# Antibody Fv variants against the meromycolate extension acyl carrier protein

Target, the meromycolate extension acyl carrier protein of Mycolicibacterium aurum: MAASQQEIIAGLAEIIEEVTGIEPSEVTPEKSFVDDLDIDSLSMVEIAVQTEDKYGVKIPDEDLAGLRTVGDVVAYIQKLEEENPEAAAALREKFAE

Starting Fv, with each chain numbered sequentially: VH: QVQLVQSGAEVKKPGASVKVSCKASGYTFTDYAMHWVRQAPGQGLEWIGYINRLVGYPYYNQKFKNRVTMTRDTSTSTAYMELSRLRSEDTAVYYCAREAPLDIIWLSALDIWGQGTTLTVSS VL: DIQMTQSPSSLSASVGDRVTITCKASQSVSDGGNNGLNWYQQKPGKAPKLLIYAASTLQSGVPSRFSGSGSGTDFTLTISPVQAEDFATYYCQQGRTFPPTFGAGTKLELK

Structure prediction before any mutation:
């Protein structure tokens, strides 16, 4: 079964806290990485690398450039689950942890 | 060749809703984010929101939250913006605008604009 | 939200003049060497037209008499020499953070 929005947000919030120190409770779908969370482009690249490593996915640079909100990333990960059964299985297992 | 063609002018009473369409042609619709911007008479430009190109997830200016819905129909290459609970202050020209295809992280520039849709809200 | 302050609000010029329009952001709109500031031209009854993105890069088809510069919070648009078709309103816009925000505009009028 696909990871829920809540599960994906929780996993992202953990990574964002690791990279930036931002409290997980601040990480909600409507938050902009730059404006609401004060995350710069270098930190966002690190967040993306850690997301790729943890969940076994790839986030091409051109896609990363277009992901501006937490909700964007949640929807992007859910789309990867729909399009790639191997990635979906890995994501489901990781978010269940 | 690349163009955005919007639906025609609308006259509405306060409390009603309006849905504006924006049909894209000359490019691959799903490769570009679509933004909505308005301009009240004699005023500057105000961003309303956008739909992300990758997944179709919308993001709205907080000023309009709870009143705006943005959708797209990829089979007809058409974006839509619906604004509800209209007020006289919503009288403006509403534009759809395409995000430029830049490989620059977090830079939204709007390279192609629709012709605009005039909304008049009056009793 | 990042406020964008343009000056002047209007100016008059003759064909052949050099004009400069400034735009100041309430916070830096630069990151990693990229400047999230764009310039648009708008003529009455028409949609805005993108002139310059990333502070200094000319959009395709825009004449080289338009140039942009600046970083951080301070940006300029320069038109030299001004041509008859350049009389319009000019807007700066930051596109780094949400919501993207526009300056109030600068109206360039024929003297």
């Amino acid at each position: 079964m696909a990871a829920s929005q809540q599960e994906i947000i929780a996993g992202l919030a953990e990574i964002i806290e690791e990279v930036t120190g931002i409290e997980p409770s601040e990480v909600t779908p409507e938050k902009s990485f730059v404006d609401d969370l004060d995350i710069d482009s270098l930190s966002m690249v690190e967040i993306a690398v850690q997301t790729e490593d943890k969940y076994g996915v790839k986030i091409p640079d051109e896609d990363l450039a277009g992901l501006r909100t937490v909700g964007d990333v949640v929807a992007y990960i859910q789309k990867l689950e729909e399009e790639n059964p191997e990635a979906a299985a890995a994501l489901r297992e990781k978010f269940a942890e | 060749q690349v163009q955005l063609v919007q639906s025609g002018a609308e006259v509405k009473k306060p409390g009603a809703s309006v849905k504006v369409s924006c049909k894209a042609s000359g490019y691959t619709f799903t490769d570009y984010a679509m933004h909505w911007v308005r301009q009240a008479p004699g005023q500057g430009l105000e961003w309303i929101g956008y739909i992300n190109r990758l997944v179709g997830y919308p993001y709205y200016n907080q000023k309009f939250k709870n009143r705006v819905t943005m959708t797209r129909d990829t089979s007809t290459s058409t974006a839509y913006m619906e604004l509800s609970r209209l007020r006289s202050e919503d009288t403006a020209v509403y534009y759809c605008a395409r995000e430029a295809p830049l490989d620059i992280i977090w830079l939204s520039a709007l390279d192609i604009w629709g012709q605009g849709t005039t909304l008049t809200v009056s009793s | 939200d990042i406020q964008m302050t343009q000056s002047p609000s209007s100016l008059s010029a003759s064909v052949g003049d050099r004009v400069t329009i400034t735009c100041k952001a309430s916070q830096s709109v630069s990151d990693g060497g990229n400047n999230g500031l764009n310039w648009y031209q708008q003529k009455p009854g028409k949609a805005p037209k993108l002139l310059i993105y990333a502070a200094s890069t000319l959009q395709s088809g825009v004449p080289s008499r338009f140039s942009g510069s600046g970083s951080g919070t301070d940006f300029t648009l320069t038109i030299s020499p001004v041509q008859a078709e350049d009389f319009a309103t000019y807007y700066c816009q930051q596109g780094r953070t949400f919501p993207p925000t526009f300056g109030a505009g600068t109206k360039l009028e024929l003297k």

All structures and outcomes came from comparing predicted interfaces, and none was measured.

## Contacts with target Asp72, Ser41 and Arg68

Trial 1, heavy Y50L with heavy Y57F, ranked worse than the start. Heavy Tyr50 had hydrogen-bonded to target Asp72, while heavy Tyr57 lay against target Gly71 and Ala75. Leucine cannot make that bond, a plausible cost, but the variant could not be placed reliably.

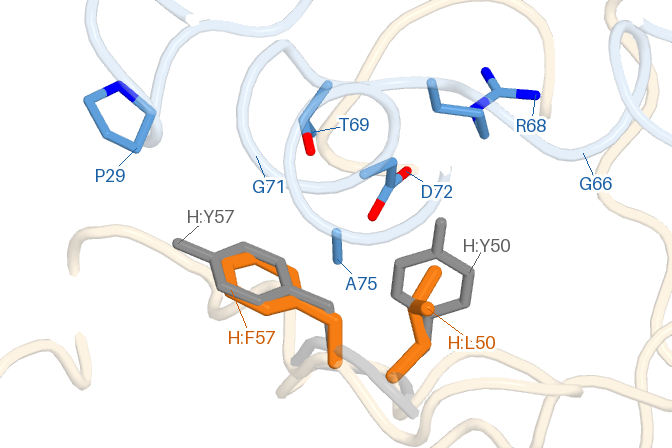
Heavy Y50L and Y57F laid onto the earlier pose near target Gly71, Asp72 and Ala75, with old side chains gray, new ones orange and target residues blue. Throughout, dashed lines are the polar contacts of just the one model drawn; the description keeps to bonds found in a majority of the models.

Trial 2 combined light D31N and R96L and was predicted to be damaging. Light Asp31 had hydrogen-bonded to the backbone and hydroxyl of target Ser41, and the light Arg96 backbone to target Arg68. The new geometry was uncertain, though an amide may accept the serine's bonds less well than a carboxylate.

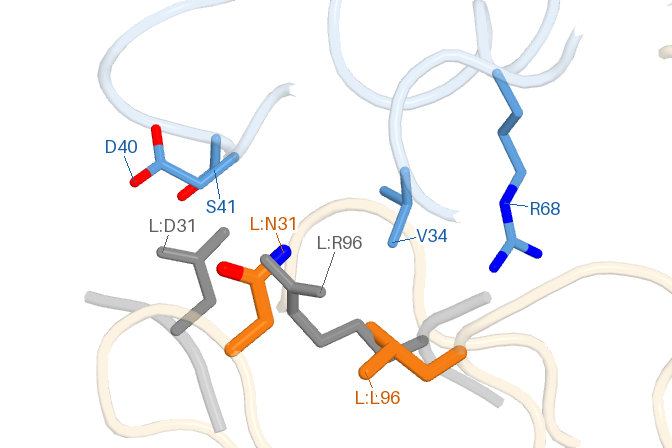
Light D31N and R96L with target Val34, Asp40, Ser41 and Arg68.

In trial 3, heavy W106N with heavy S108E ranked worse. Heavy Trp106 had nestled among target Phe33, Val34, Asp40, Ser41, Met44 and Arg68 and hydrogen-bonded to the target Leu67 backbone, whereas heavy Ser108 only grazed Arg68. No dependable structure emerged, but asparagine is probably too small and polar for that pocket.

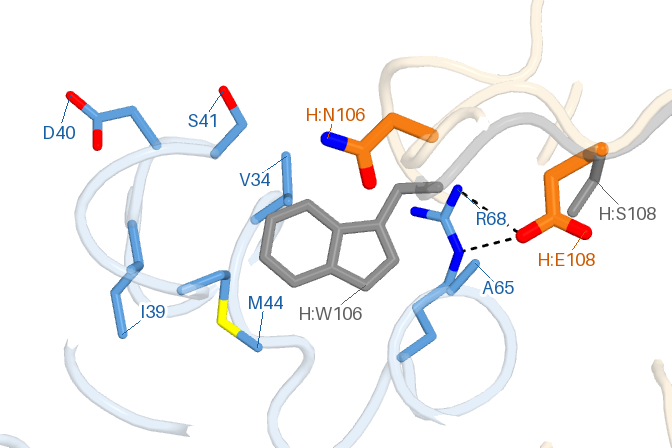
Heavy W106N and S108E near target Val34, Met44 and Arg68.

## Light CDR3 beside target Val34 and Asp35

Trial 4, light T97S alone, ranked far better and became the best design so far. Threonine had rested against target Val34, whereas serine hydrogen-bonded to target Asp35. The light Phe98 backbone also gained a bond to Asp35, and the heavy Trp106 backbone to that of target Ala65, although heavy Asn52 lost its packing against target Asp72. Dropping the methyl group while keeping the hydroxyl may have let the loop settle against the carboxylate.

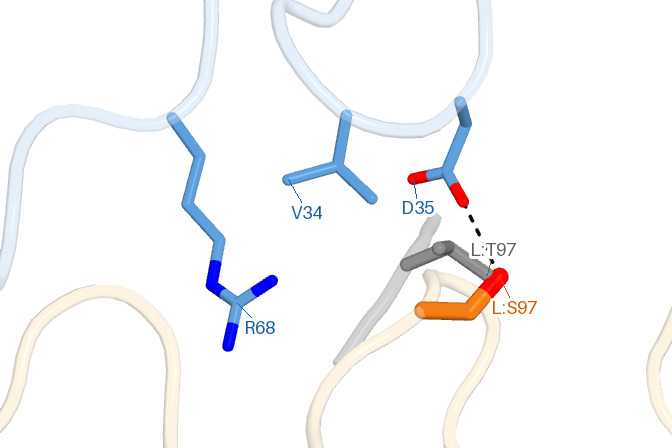
Light T97S beside target Val34, Asp35 and Arg68.

Trial 5 paired heavy L102I with light S97T and ranked far worse, so serine stayed. Heavy Leu102 had only brushed target Ala65, while light Ser97 bonded to target Asp35. The new contacts were unresolved, but the previous trial points to the returning threonine as the likelier cause.

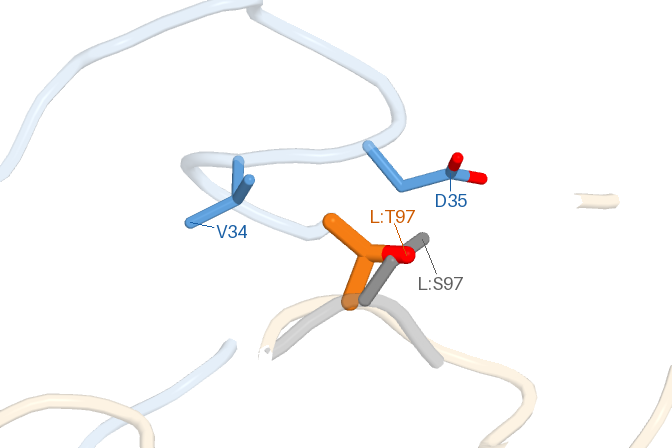
Light S97T beside target Val34 and Asp35.

## Heavy CDR2 and light CDR1

In trial 6, heavy V55T with light G32N was predicted to be advantageous, and both swaps were carried forward. Heavy Val55 had contacted target Ala75 and Tyr76; the similarly shaped threonine met Asp72 and Ala75 on that helix. Light Gly32 had scarcely reached target Ser41, whereas asparagine's amide hydrogen-bonded to both Asp40 and Ser41. These bonds could explain the gain, though neither swap was tested alone.

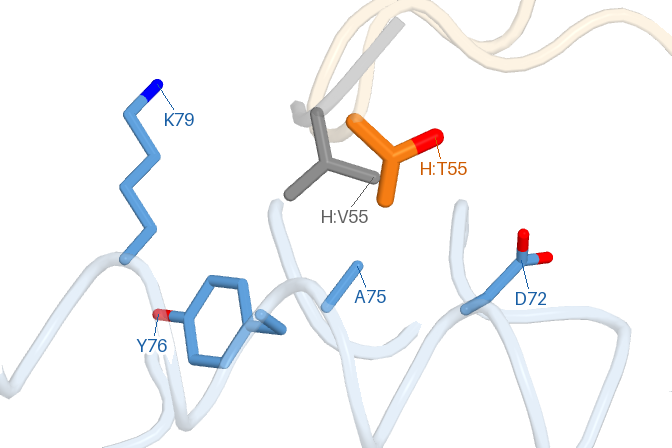
Heavy V55T against target Asp72, Ala75, Tyr76 and Lys79.

## The loops around target Arg68 and Ser41

Trial 7, heavy L107I with light F98L, ranked worse than the best design so far. Heavy residue 107 stayed at the fringe of target Arg68, and light Leu98 kept phenylalanine's contact with Arg68 and backbone bond to target Asp35. Elsewhere, heavy Asp103 gained contact with target Glu62, but heavy Trp106 lost contact with target Ile39 and its backbone bonds to Ala65 and Arg68. The cost may therefore have been indirect.

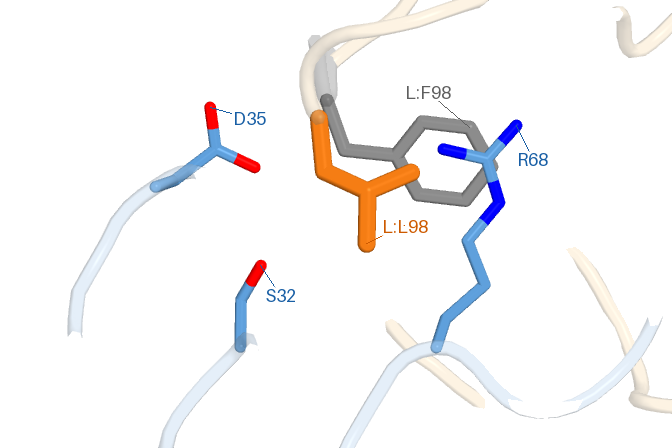
Light F98L near target Ser32, Asp35 and Arg68.

Light D31K and F98Q, in trial 8, were predicted to be severely damaging. Lysine cannot accept the bonds that light Asp31 received from target Ser41, and glutamine lacks the ring that light Phe98 laid against target Arg68. With no trustworthy model of the complex, either loss could have been responsible.

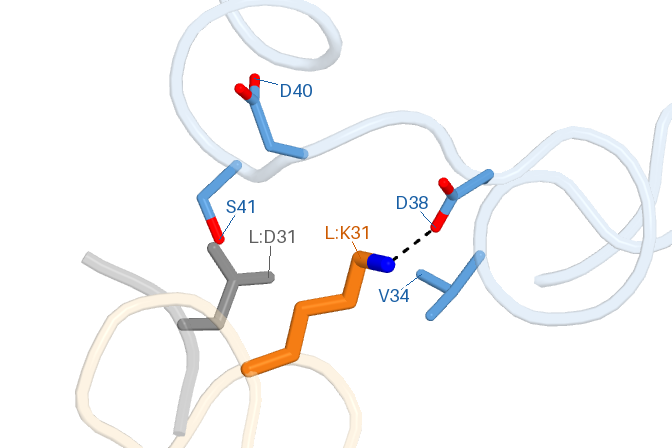
Light D31K near target Asp38, Asp40 and Ser41.

Trial 9 joined heavy I105Y to light D31N and ranked far worse. Heavy Ile105 had fitted between target Ser41, Leu64 and Ala65, where tyrosine may be too bulky. The light Asp31 carboxylate that bonded to Ser41 was also gone, and the variant's placement was too uncertain to separate these effects.

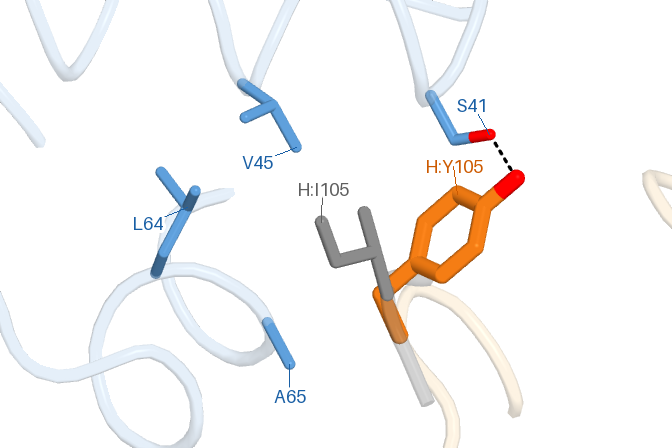
Heavy I105Y among target Ser41, Val45, Leu64 and Ala65.

With heavy L107P and light R96L, trial 10 ranked far worse. Heavy Pro107, like leucine, hardly met target Arg68. Light Leu96 lost the backbone bond to Arg68 and merely skimmed target Val34. Light Gly95 also lost its bond to Arg68, and heavy Trp106 its contact with target Ile39 and bond to Ala65. Proline's restricted backbone or the light-chain swap may have reshaped these neighbouring loops.

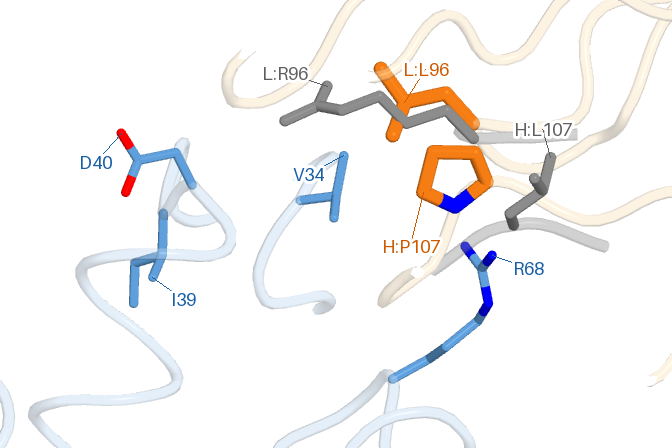
Light R96L and heavy L107P with target Val34, Ile39, Asp40 and Arg68.

Trial 11, heavy W106M with light F98H, was predicted to be damaging. Methionine still touched target Val34, Asp40, Ser41 and Met44, but lost tryptophan's contacts with Phe33, Ile39, Ala65, Leu67 and Arg68. Light His98 kept phenylalanine's contacts and added a hydrogen bond to target Arg68, while heavy Ser108 and light Gly95 lost theirs. Heavy Tyr59 gained bonds to target Thr69 and Asp72. The new polar contacts apparently could not make up for the missing indole.

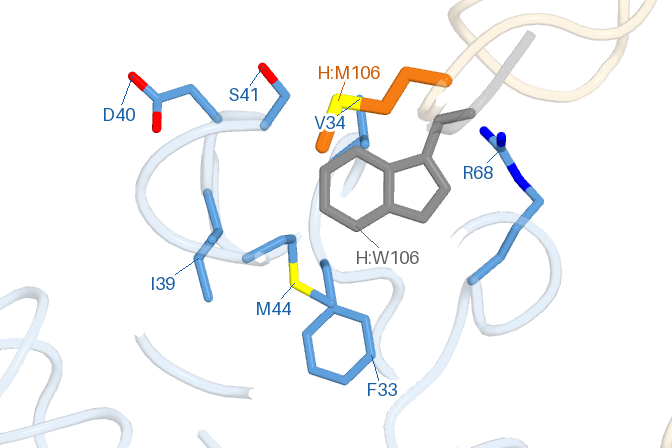
Heavy W106M among target Phe33, Val34, Ile39, Met44 and Arg68.

In trial 12, heavy I105D with light N32Y ranked far worse. Aspartate put a charge where heavy Ile105 had met the nonpolar target Leu64 and Ala65, near acidic Glu62. Tyrosine replaced the compact light Asn32 amide that bonded to target Asp40 and Ser41. Both are plausible mismatches, although the prediction settled on no clear arrangement.

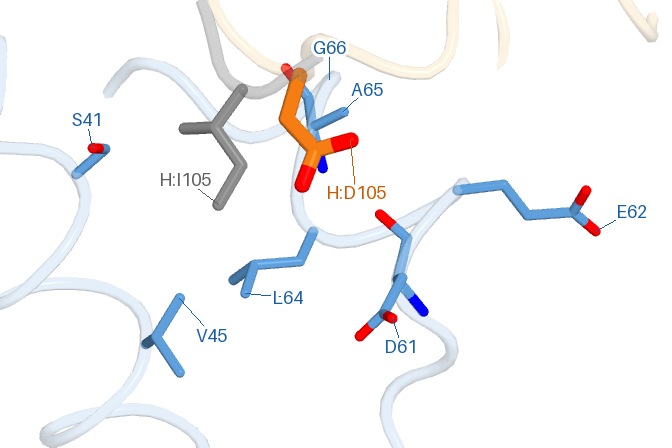
Heavy I105D laid onto the earlier pose near target Ser41, Glu62, Leu64 and Ala65.

Trial 13 made the single swap light D31L, predicted to be highly damaging. Light Asp31 had sat near the like charge of target Asp40 while bonding to Ser41. Leucine removes both the repulsion and the ability to bond. Its position could not be established, but the result suggests that the bonds outweighed the repulsion, consistent with the asparagine and lysine variants.

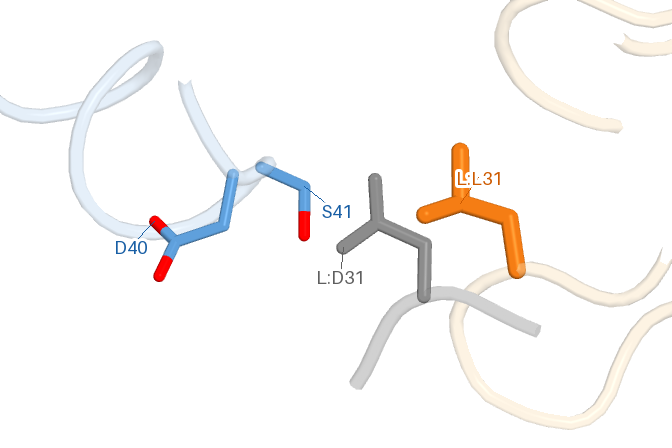
Light D31L beside target Asp40 and Ser41.

## Heavy CDR2 with light CDR1 and heavy CDR3

Heavy N52K with light N32H ranked far worse in trial 14. Heavy Asn52 had bridged the target Gly66 backbone and Asp72, and light Asn32 had bridged target Asp40 and Ser41. The replacements gave no reliable binding geometry. Both are larger and may not fit these short-range bonds, even though lysine's charge complements Asp72.

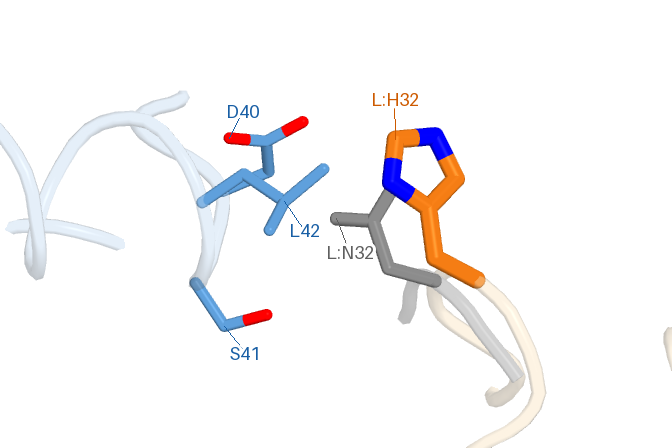
Light N32H laid onto the earlier pose beside target Asp40, Ser41 and Leu42.

Trial 15, heavy Y57L with heavy S108I, ranked better, and both swaps were kept. Heavy Leu57 preserved tyrosine's contact with target Ala75. Heavy Ile108 traded serine's hydrogen bond to target Arg68 for packing against it, and heavy Glu99 gained a salt bridge to that arginine. The backbones of heavy Trp106, light Gly95 and light Arg96 lost their bonds to it. Charge pairing with nonpolar support may suit Arg68 better, but neither swap can be credited alone.

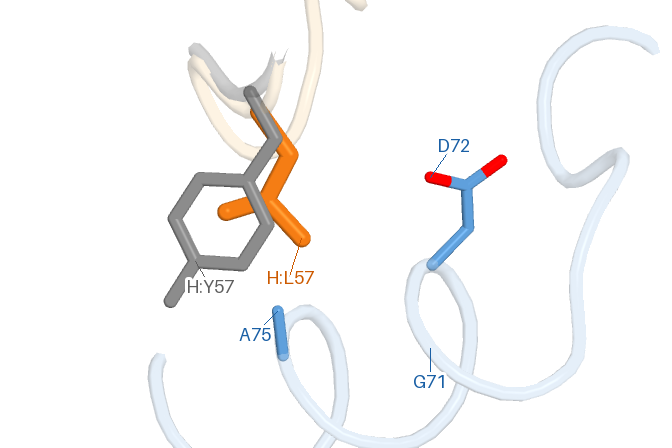
Heavy Y57L near target Gly71, Asp72 and Ala75.

## The whole interface

The trial 15 design was the best overall and ranked far better than the start, with a confidently predicted interface. It carried heavy V55T, Y57L and S108I, plus light G32N and T97S.

Final Fv: VH: QVQLVQSGAEVKKPGASVKVSCKASGYTFTDYAMHWVRQAPGQGLEWIGYINRLTGLPYYNQKFKNRVTMTRDTSTSTAYMELSRLRSEDTAVYYCAREAPLDIIWLIALDIWGQGTTLTVSS VL: DIQMTQSPSSLSASVGDRVTITCKASQSVSDNGNNGLNWYQQKPGKAPKLLIYAASTLQSGVPSRFSGSGSGTDFTLTISPVQAEDFATYYCQQGRSFPPTFGAGTKLELK

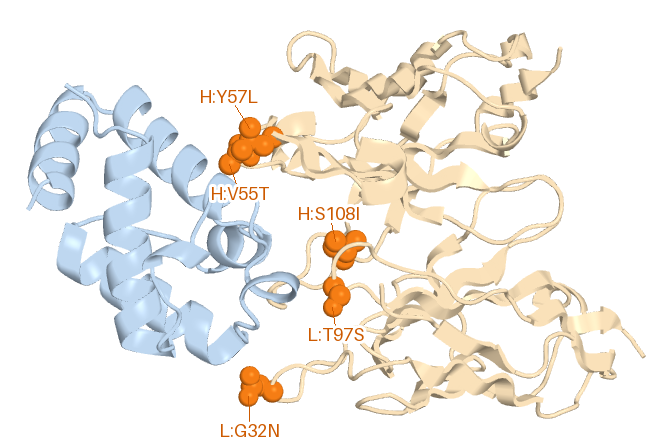
The final complex, with the target pale blue, the binder pale orange and side chains that differ from the start as orange spheres.

At the centre, the predictions favored a large aromatic, heavy Trp106, in the pocket lined by target Phe33, Val34, Ile39 and Met44, and a branched aliphatic, heavy Ile105, against target Leu64 and Ala65. In the best design, target Arg68 was held by acidic heavy Glu99 and nonpolar heavy Ile108 and light Phe98. Heavy Arg53 paired with target Asp63, while heavy Leu54, Thr55 and Leu57 covered the helix around target Ala75.

Around that core, the predictions favored short polar side chains: light Ser97 for target Asp35, light Asp31 for target Ser41, light Asn32 for target Asp40 and Ser41, and heavy Asn52 for target Gly66 and Asp72.

The clearest things to avoid, each tested alone, were threonine at light 97 and leucine at light 31. Paired swaps argued more tentatively against shrinking heavy Trp106, putting bulk or charge at heavy 105, enlarging either bridging asparagine, or replacing heavy Leu107, light Arg96 or light Phe98.